Changing a minibinder against a MADF domain-containing protein

The binder covered a mostly helical surface of its target, a MADF domain-containing protein from Araneoidea. Leucines, a valine and a phenylalanine formed a hydrophobic patch there, accompanied by prolines and by polar and charged side chains.

The target sequence was: MINSETLIALVHSNPELWDVGNMNYPNKSRRLKAWVCIAEKLGVTVEAAKSRWTNLRDLFRRELKKTLRMVKETGDPNAHEPRWRHFKSMLYLKDQMAKYETANCLQYDESLYPQTILGEP

The starting minibinder, 77 residues long, was: SEEEKRRLGRQFWPAMREIGRANPGYSSDQLADLLYERMKELSAAAGIEYSEDRLKMQAYILVLAWMYVKDDEEAAQ

The two are predicted to dock like this:
């Protein structure tokens, strides 16, 4: 099994994988090199590392959306506290995820279905 | 008590709006730092103590909700 916290930290160290403002974000060669390095450090295939990341990112997106809507509606940060164990570790994605959720018709439901084909039970 | 915590929590949102409106162009990190300091002051005045980590997390959540989740007033414009 992939250690989720280690994967999260490794992706954080490679901003071309998550920061749309990074100059190498569209660079497929640089992103592949980053994934190869991450997979080697984890002792897994690139496909397994990517699949796990997609699942973690989707779980984070759902928890963030729920949290932000509840806080906005109640004005009370104590009304809902995120309980997902990796939420704090994934907060470095916060601006990308929160901005995307409010600015665009989001595609996250469609991407979830393809990822579940990639190996989830 | 939970009632006291809820009353305190309702003071954080106006503070967030004040800080956001006073500091256009600030990043989420910059706004969260300012809000965190204000939340510490409000919590102390209410006699309620939260851990530093909890207040910092809540500050980010409030900032992001303010910056990115539209409400009916803004949508009506």
């Amino acid at each position: 099994m992939i250690n989720s916290e280690t994967l999260i930290a490794l992706v954080h160290s490679n901003p071309e994988l998550w920061d749309v403002g990074n100059m190498n974000y569209p660079n497929k060669s640089r992103r592949l090199k980053a994934w190869v390095c991450i997979a080697e450090k984890l002792g897994v295939t690139v496909e397994a590392a990517k699949s796990r990341w997609t699942n973690l990112r989707d779980l984070f997106r759902r928890e963030l959306k729920k949290t932000l809507r509840m806080v906005k509606e109640t004005g009370d940060p104590n009304a809902h506290e995120p309980r997902w164990r990796h939420f704090k570790s994934m907060l470095y994605l916060k601006d990308q995820m929160a901005k995307y959720e409010t600015a665009n018709c989001l595609q996250y439901d469609e991407s979830l279905y393809p990822q579940t084909i990639l190996g989830e039970p | 008590s939970e009632e006291e915590k809820r009353r305190l929590g309702r003071q954080f949102w106006p503070a967030m709006r004040e800080i956001g409106r006073a500091n256009p162009g600030y990043s989420s990190d910059q706004l969260a730092d300012l809000l965190y300091e204000r939340m510490k002051e409000l919590s102390a005045a209410a006699g309620i103590e939260y851990s530093e980590d909890r207040l910092k997390m809540q500050a980010y959540i409030l900032v992001l909700a303010w910056m990115y989740v539209k409400d009916d007033e803004e949508a009506a414009q």

Every structure and binding outcome here was predicted by computation, and none was measured in an experiment. The binder's third helix supplied most of the interface, with help from the first two. Each design was made from the running best and compared with it.

The first design carried I61M, in the third helix, and its predicted affinity was higher. Isoleucine had rested against target Thr67, Val71 and Pro82. Methionine kept Thr67 and traded the others for Leu64, Leu68 and Phe87. Its longer, unbranched side chain probably reached further into the hydrophobic patch. This design became the running best.

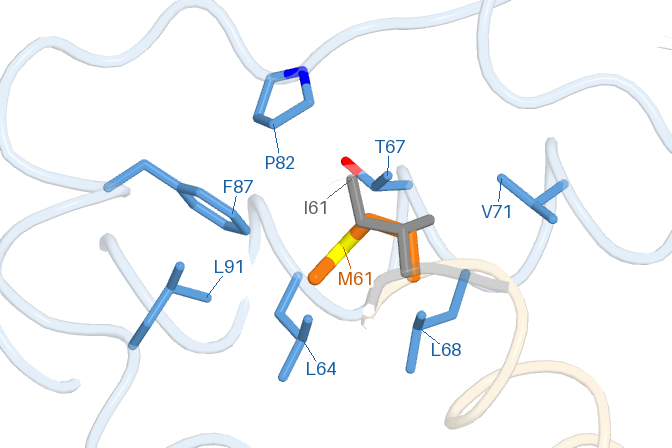
I61M is shown with the old side chain in gray, the new in orange and target residues in blue, including Leu64, Thr67, Leu68 and Phe87. In every panel, a dashed line is a polar contact in that particular model; the text goes by what most predictions agree on, which may be fewer bonds.

Next came W13Y, in the first helix, with Y50R, in a loop. Predicted affinity was higher, and both were carried forward. Tryptophan had lain against target Val71, Lys72 and Gly75; tyrosine gave up Val71 but added a hydrogen bond to Lys72. Binder Tyr50 had hydrogen-bonded to target Asn78, which arginine only grazed in this model. The new bond may have helped, but neither change was tested alone.

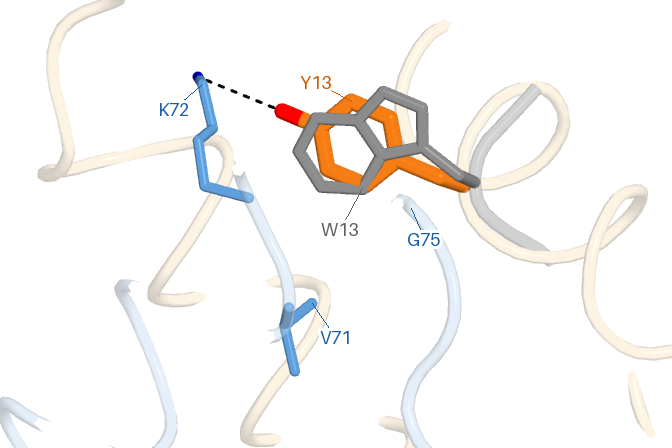
W13Y is shown with target Val71, Lys72 and Gly75.

K70P, in the loop after the third helix, left predicted affinity about the same. Lysine had only brushed target Lys72, and proline brushed Lys72 and Thr102, so there was apparently little to gain or lose. The running best stayed as it was.

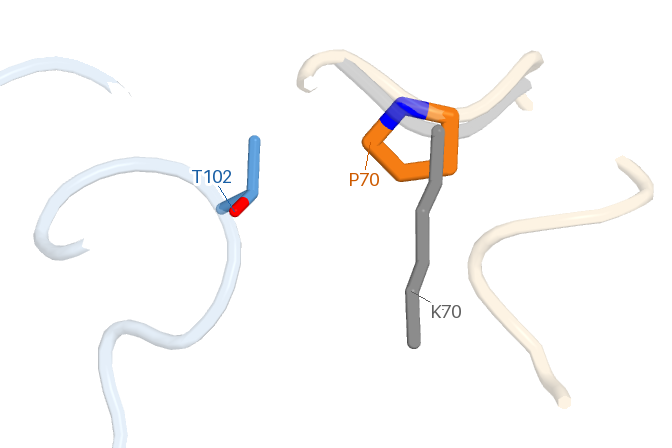
K70P appears beside target Thr102.

With R54Q, in the third helix, predicted affinity was lower. Arginine had made a salt bridge with target Glu81 and a hydrogen bond to Asn78. Glutamine offered only a hydrogen bond to Glu81, and a neutral amide was probably a poorer partner for that negative charge. The change was dropped.

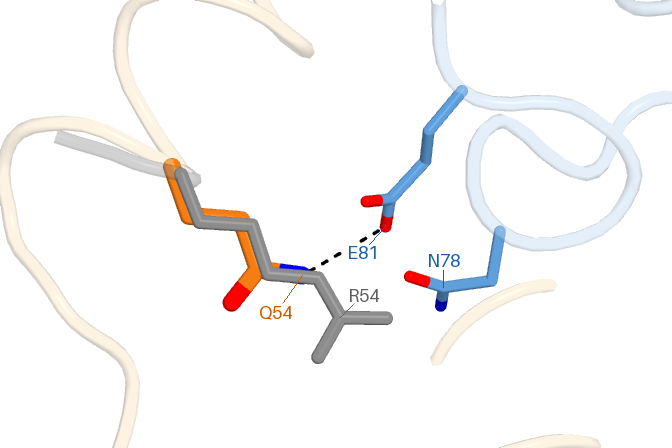
R54Q is shown with target Asn78 and Glu81.

Pairing A65V, in the third helix, with K70P gave lower predicted affinity. Valine kept alanine's contacts with target Leu68 and Val71 and added Lys72, while the proline stayed peripheral. Binder Tyr13, however, lost its hold on target Lys72 and Gly75. The bulkier valine may have disturbed that neighbor in this setting, and the pair was set aside.

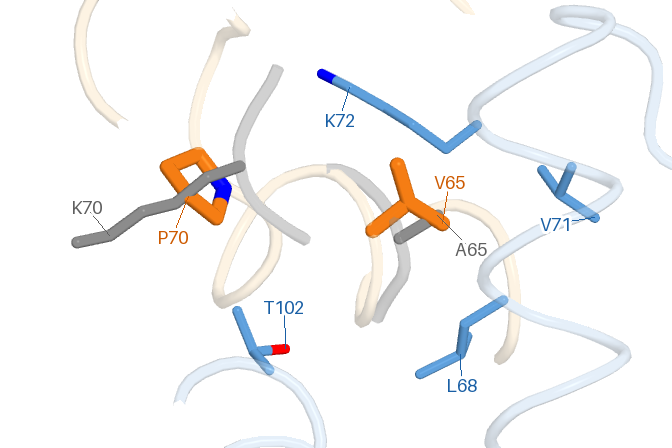
A65V and K70P are shown with target Leu68, Val71, Lys72 and Thr102.

The next design combined P14A with A65V and K70P. Its predicted affinity was higher, and all three entered the running best. Position 14, in the first helix, made no lasting target contact as either proline or alanine, yet it was the only difference from the previous design. Binder Val65 and Pro70 touched the same residues as in that design, but Tyr13 now lay against target Val71 and Gly75, though without its bond to Lys72. Proline tends to distort helices, so removing it may have let the first helix settle alongside the valine.

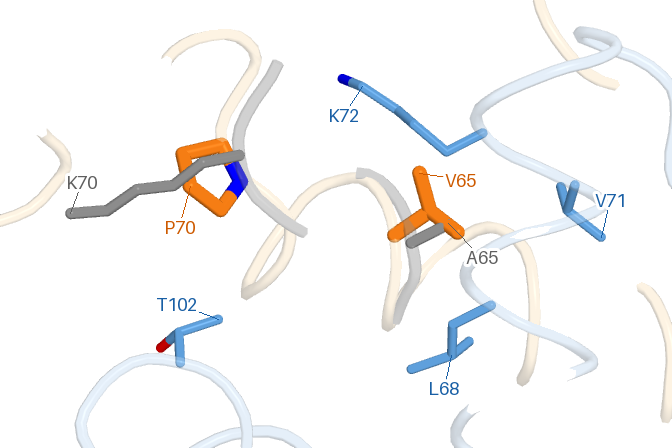
A65V and K70P appear in this design with target Leu68, Val71, Lys72 and Thr102.

R10Q, Y13I and D29W together lowered predicted affinity and were not kept. In the first helix, Gln10 hydrogen-bonded to the backbone of target Gly75, which arginine had only skimmed, while Ile13 kept Gly75 but lost Val71. In the second helix, Trp29 replaced a salt bridge to target Lys94 with packing against Leu91, Tyr92 and Lys94. Binder Asp71 also lost its salt bridge to target Lys72. The new contacts perhaps failed to repay the lost charge pairs.

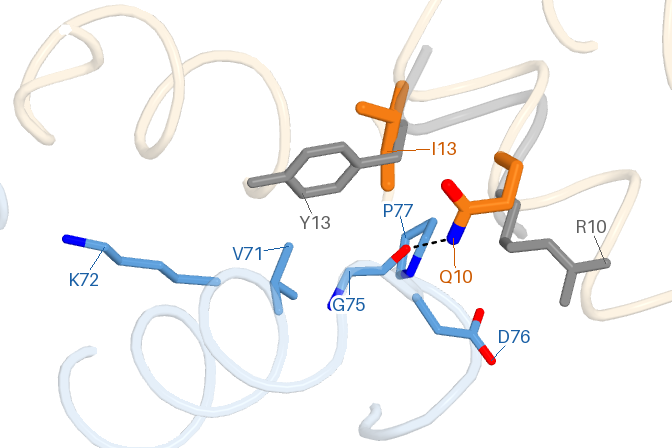
Y13I and R10Q are shown with target residues including Val71, Lys72 and Gly75.

Predicted affinity was far lower with Y68M, at the end of the third helix. Tyrosine had hydrogen-bonded to target Asp95 and lain along Asp95, Ala98 and Lys99. Methionine touched target Leu68 and Glu101 instead. This site seemed to need a broad ring with a polar tip, and the tyrosine stayed.

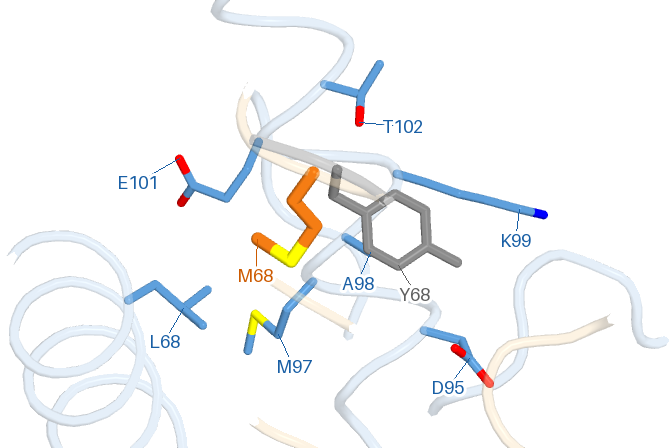
Y68M is shown with target residues including Leu68, Asp95, Ala98, Lys99 and Glu101.

Another design carried F12V, Q58R and P70I, and its predicted affinity was far lower. Binder Phe12 and Gln58, from the first and third helices, had both leaned on target Pro77, with Gln58 also hydrogen-bonding to Asn78. Binder Pro70 had hardly met the target. The variant could not be placed reliably, so no new contacts explained the loss, and the running best stood.

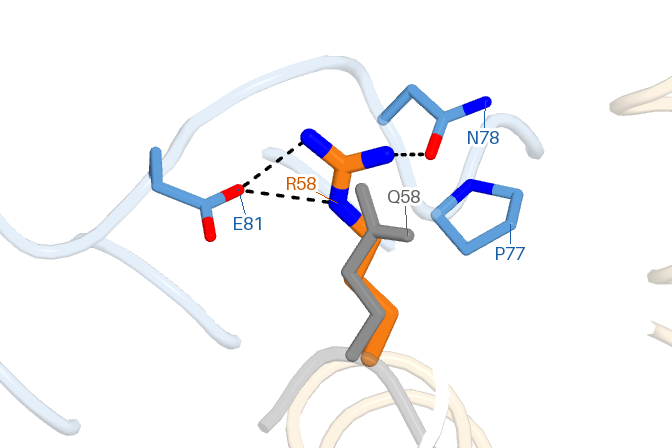
Q58R appears with target Pro77, Asn78 and Glu81.

F12L, D53G and Y60K gave much lower predicted affinity and were discarded. Leucine still reached target Pro77. In the third helix, glycine removed the salt bridge to target Lys88, and lysine scarcely reached Leu91, where tyrosine had covered Leu91 and Lys94. Glycine can also loosen a helix, and the new lysine may have been repelled by target Lys94, but these effects could not be separated.

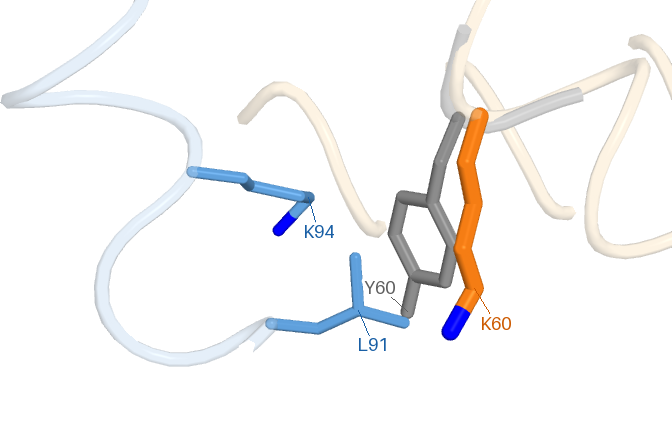
Y60K is shown with target Leu91 and Lys94.

For S28Y with V65W, predicted affinity was far lower, and neither was retained. Binder Ser28, in the second helix, had hydrogen-bonded to target Asp95, and Val65 had fitted against target Leu68, Val71 and Lys72. Large rings at both sites may have crowded the interface, though there was no dependable bound arrangement to confirm it.

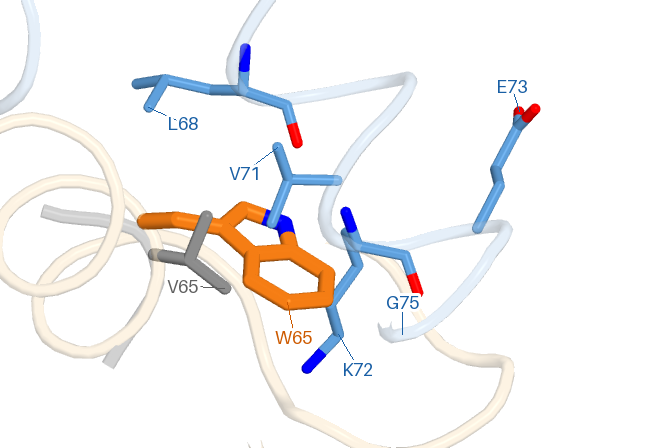
V65W is laid onto the earlier design's pose, with target residues including Leu68, Val71 and Lys72.

Y13W and R54P came next, with much lower predicted affinity. Tryptophan kept target Val71 but lost Gly75, and proline gave up the salt bridge to Glu81 and may have strained the third helix. The starting design had accommodated tryptophan, making proline the likelier cause. Both were dropped.

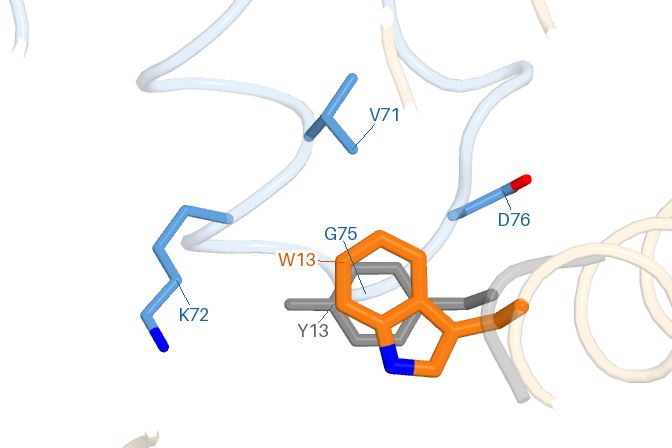
Y13W is shown with target Val71, Lys72, Gly75 and Asp76.

R54F alone made predicted affinity far lower, so arginine stayed. The salt bridge to target Glu81 gave way to glancing contact with Asn78 and Glu81. A phenyl ring offers neither charge nor glutamine's hydrogen bonding, which probably made it a poor match for this polar spot.

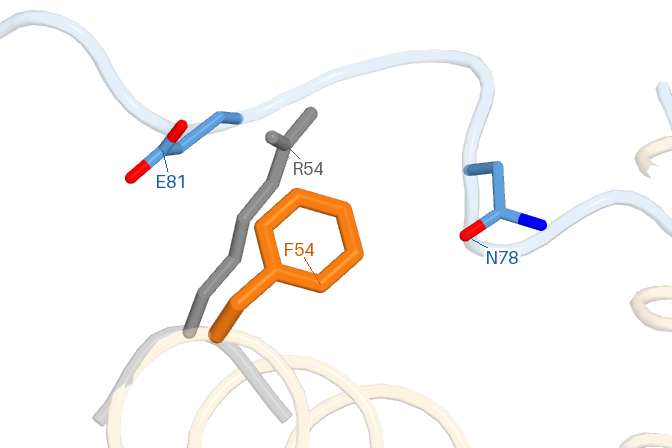
R54F appears with target Asn78 and Glu81.

When R54Q was paired with V65L, predicted affinity was far lower, and the running best held. Glutamine again reduced the salt bridge with target Glu81 to a hydrogen bond. Leucine met target Leu68, Val71 and Lys72, just as valine had. Its extra bulk may have added a cost, but the contacts did not explain the size of the drop.

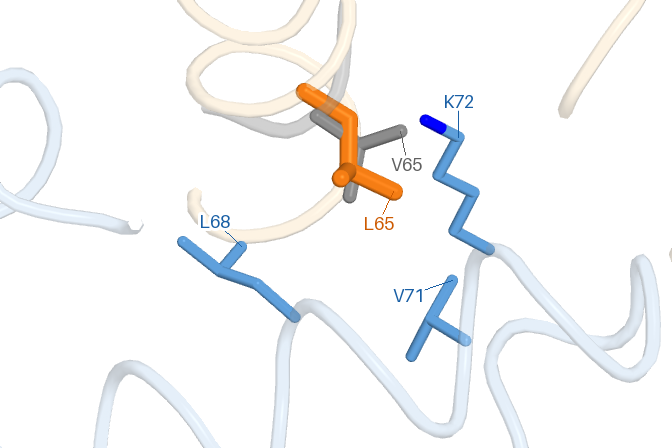
V65L is shown with target Leu68, Val71 and Lys72.

L64F, in the third helix, brought much lower predicted affinity and was not kept. The binder's leucine had sat against target Leu68 and Lys94. A rigid ring may not have fitted that space, although the variant's placement was too uncertain to tell.

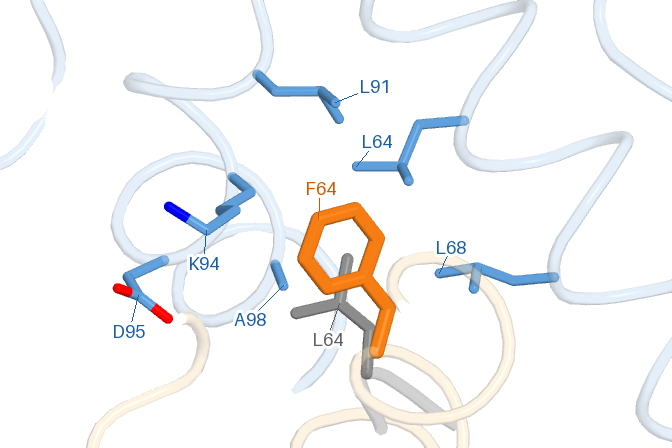
The binder's L64F is shown with target residues including Leu68, Leu91 and Lys94.

With R10Y, R54L and Q58T, predicted affinity was far lower. Tyr10 lost arginine's faint contact with target Gly75. Leu54 touched target Asn78 but could not pair with Glu81, and Thr58 kept target Pro77 without the hydrogen bond to Asn78. Binder Tyr13 and Asp71 also lost contacts. The missing polar interactions plausibly contributed, though no single change could be blamed.

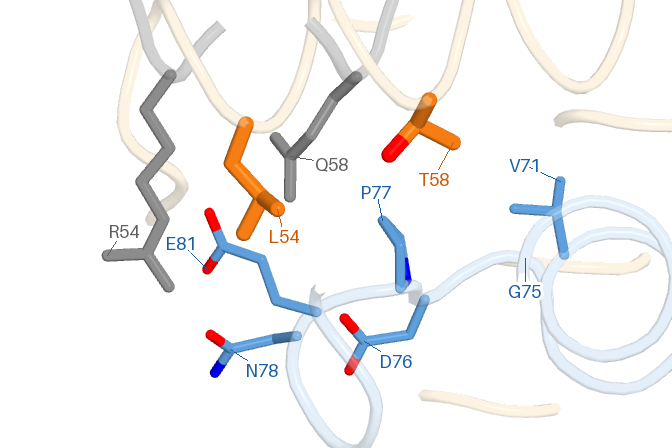
Q58T and R54L are shown with target residues including Pro77, Asn78 and Glu81.

The best design overall was the sixth, carrying W13Y, P14A, Y50R, I61M, A65V and K70P. Its predicted affinity was far higher than the starting design's, and its interface was modelled with confidence.

Its sequence was: SEEEKRRLGRQFYAAMREIGRANPGYSSDQLADLLYERMKELSAAAGIERSEDRLKMQAYMLVLVWMYVPDDEEAAQ

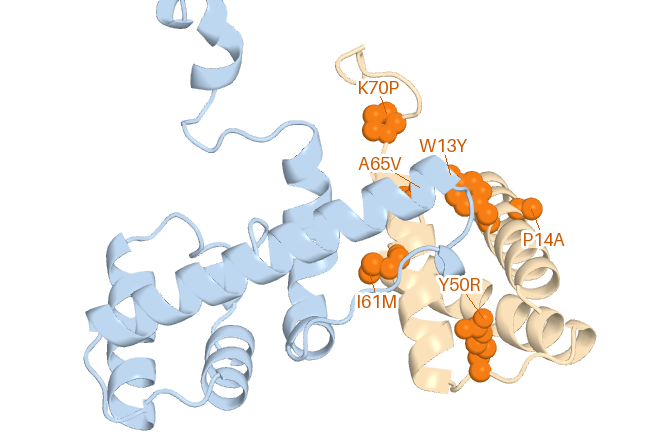
The whole final complex is shown with the target in pale blue, the binder in pale orange and the side chains that differ from the start as orange spheres.

Against this target, the predictions favored a helix bearing moderately sized hydrophobic side chains: a flexible methionine at binder position 61, leucine at 64, and valine at 65 when position 14 was alanine rather than proline. Around them, the favored design set binder Tyr68 against target Asp95, binder Tyr60 against target Leu91 and Lys94, binder Tyr13 against target Val71 and Gly75, and binder Phe12 and Gln58 against target Pro77.

The predictions also favored complementary charges, most clearly binder Arg54 opposite target Glu81. Support for binder Asp29 and Asp53, opposite target Lys94 and Lys88, came only from combined changes. The things to avoid were an uncharged residue at binder position 54, loss of the tyrosine at 68, an aromatic ring at 64 and, less certainly, anything larger than valine at 65.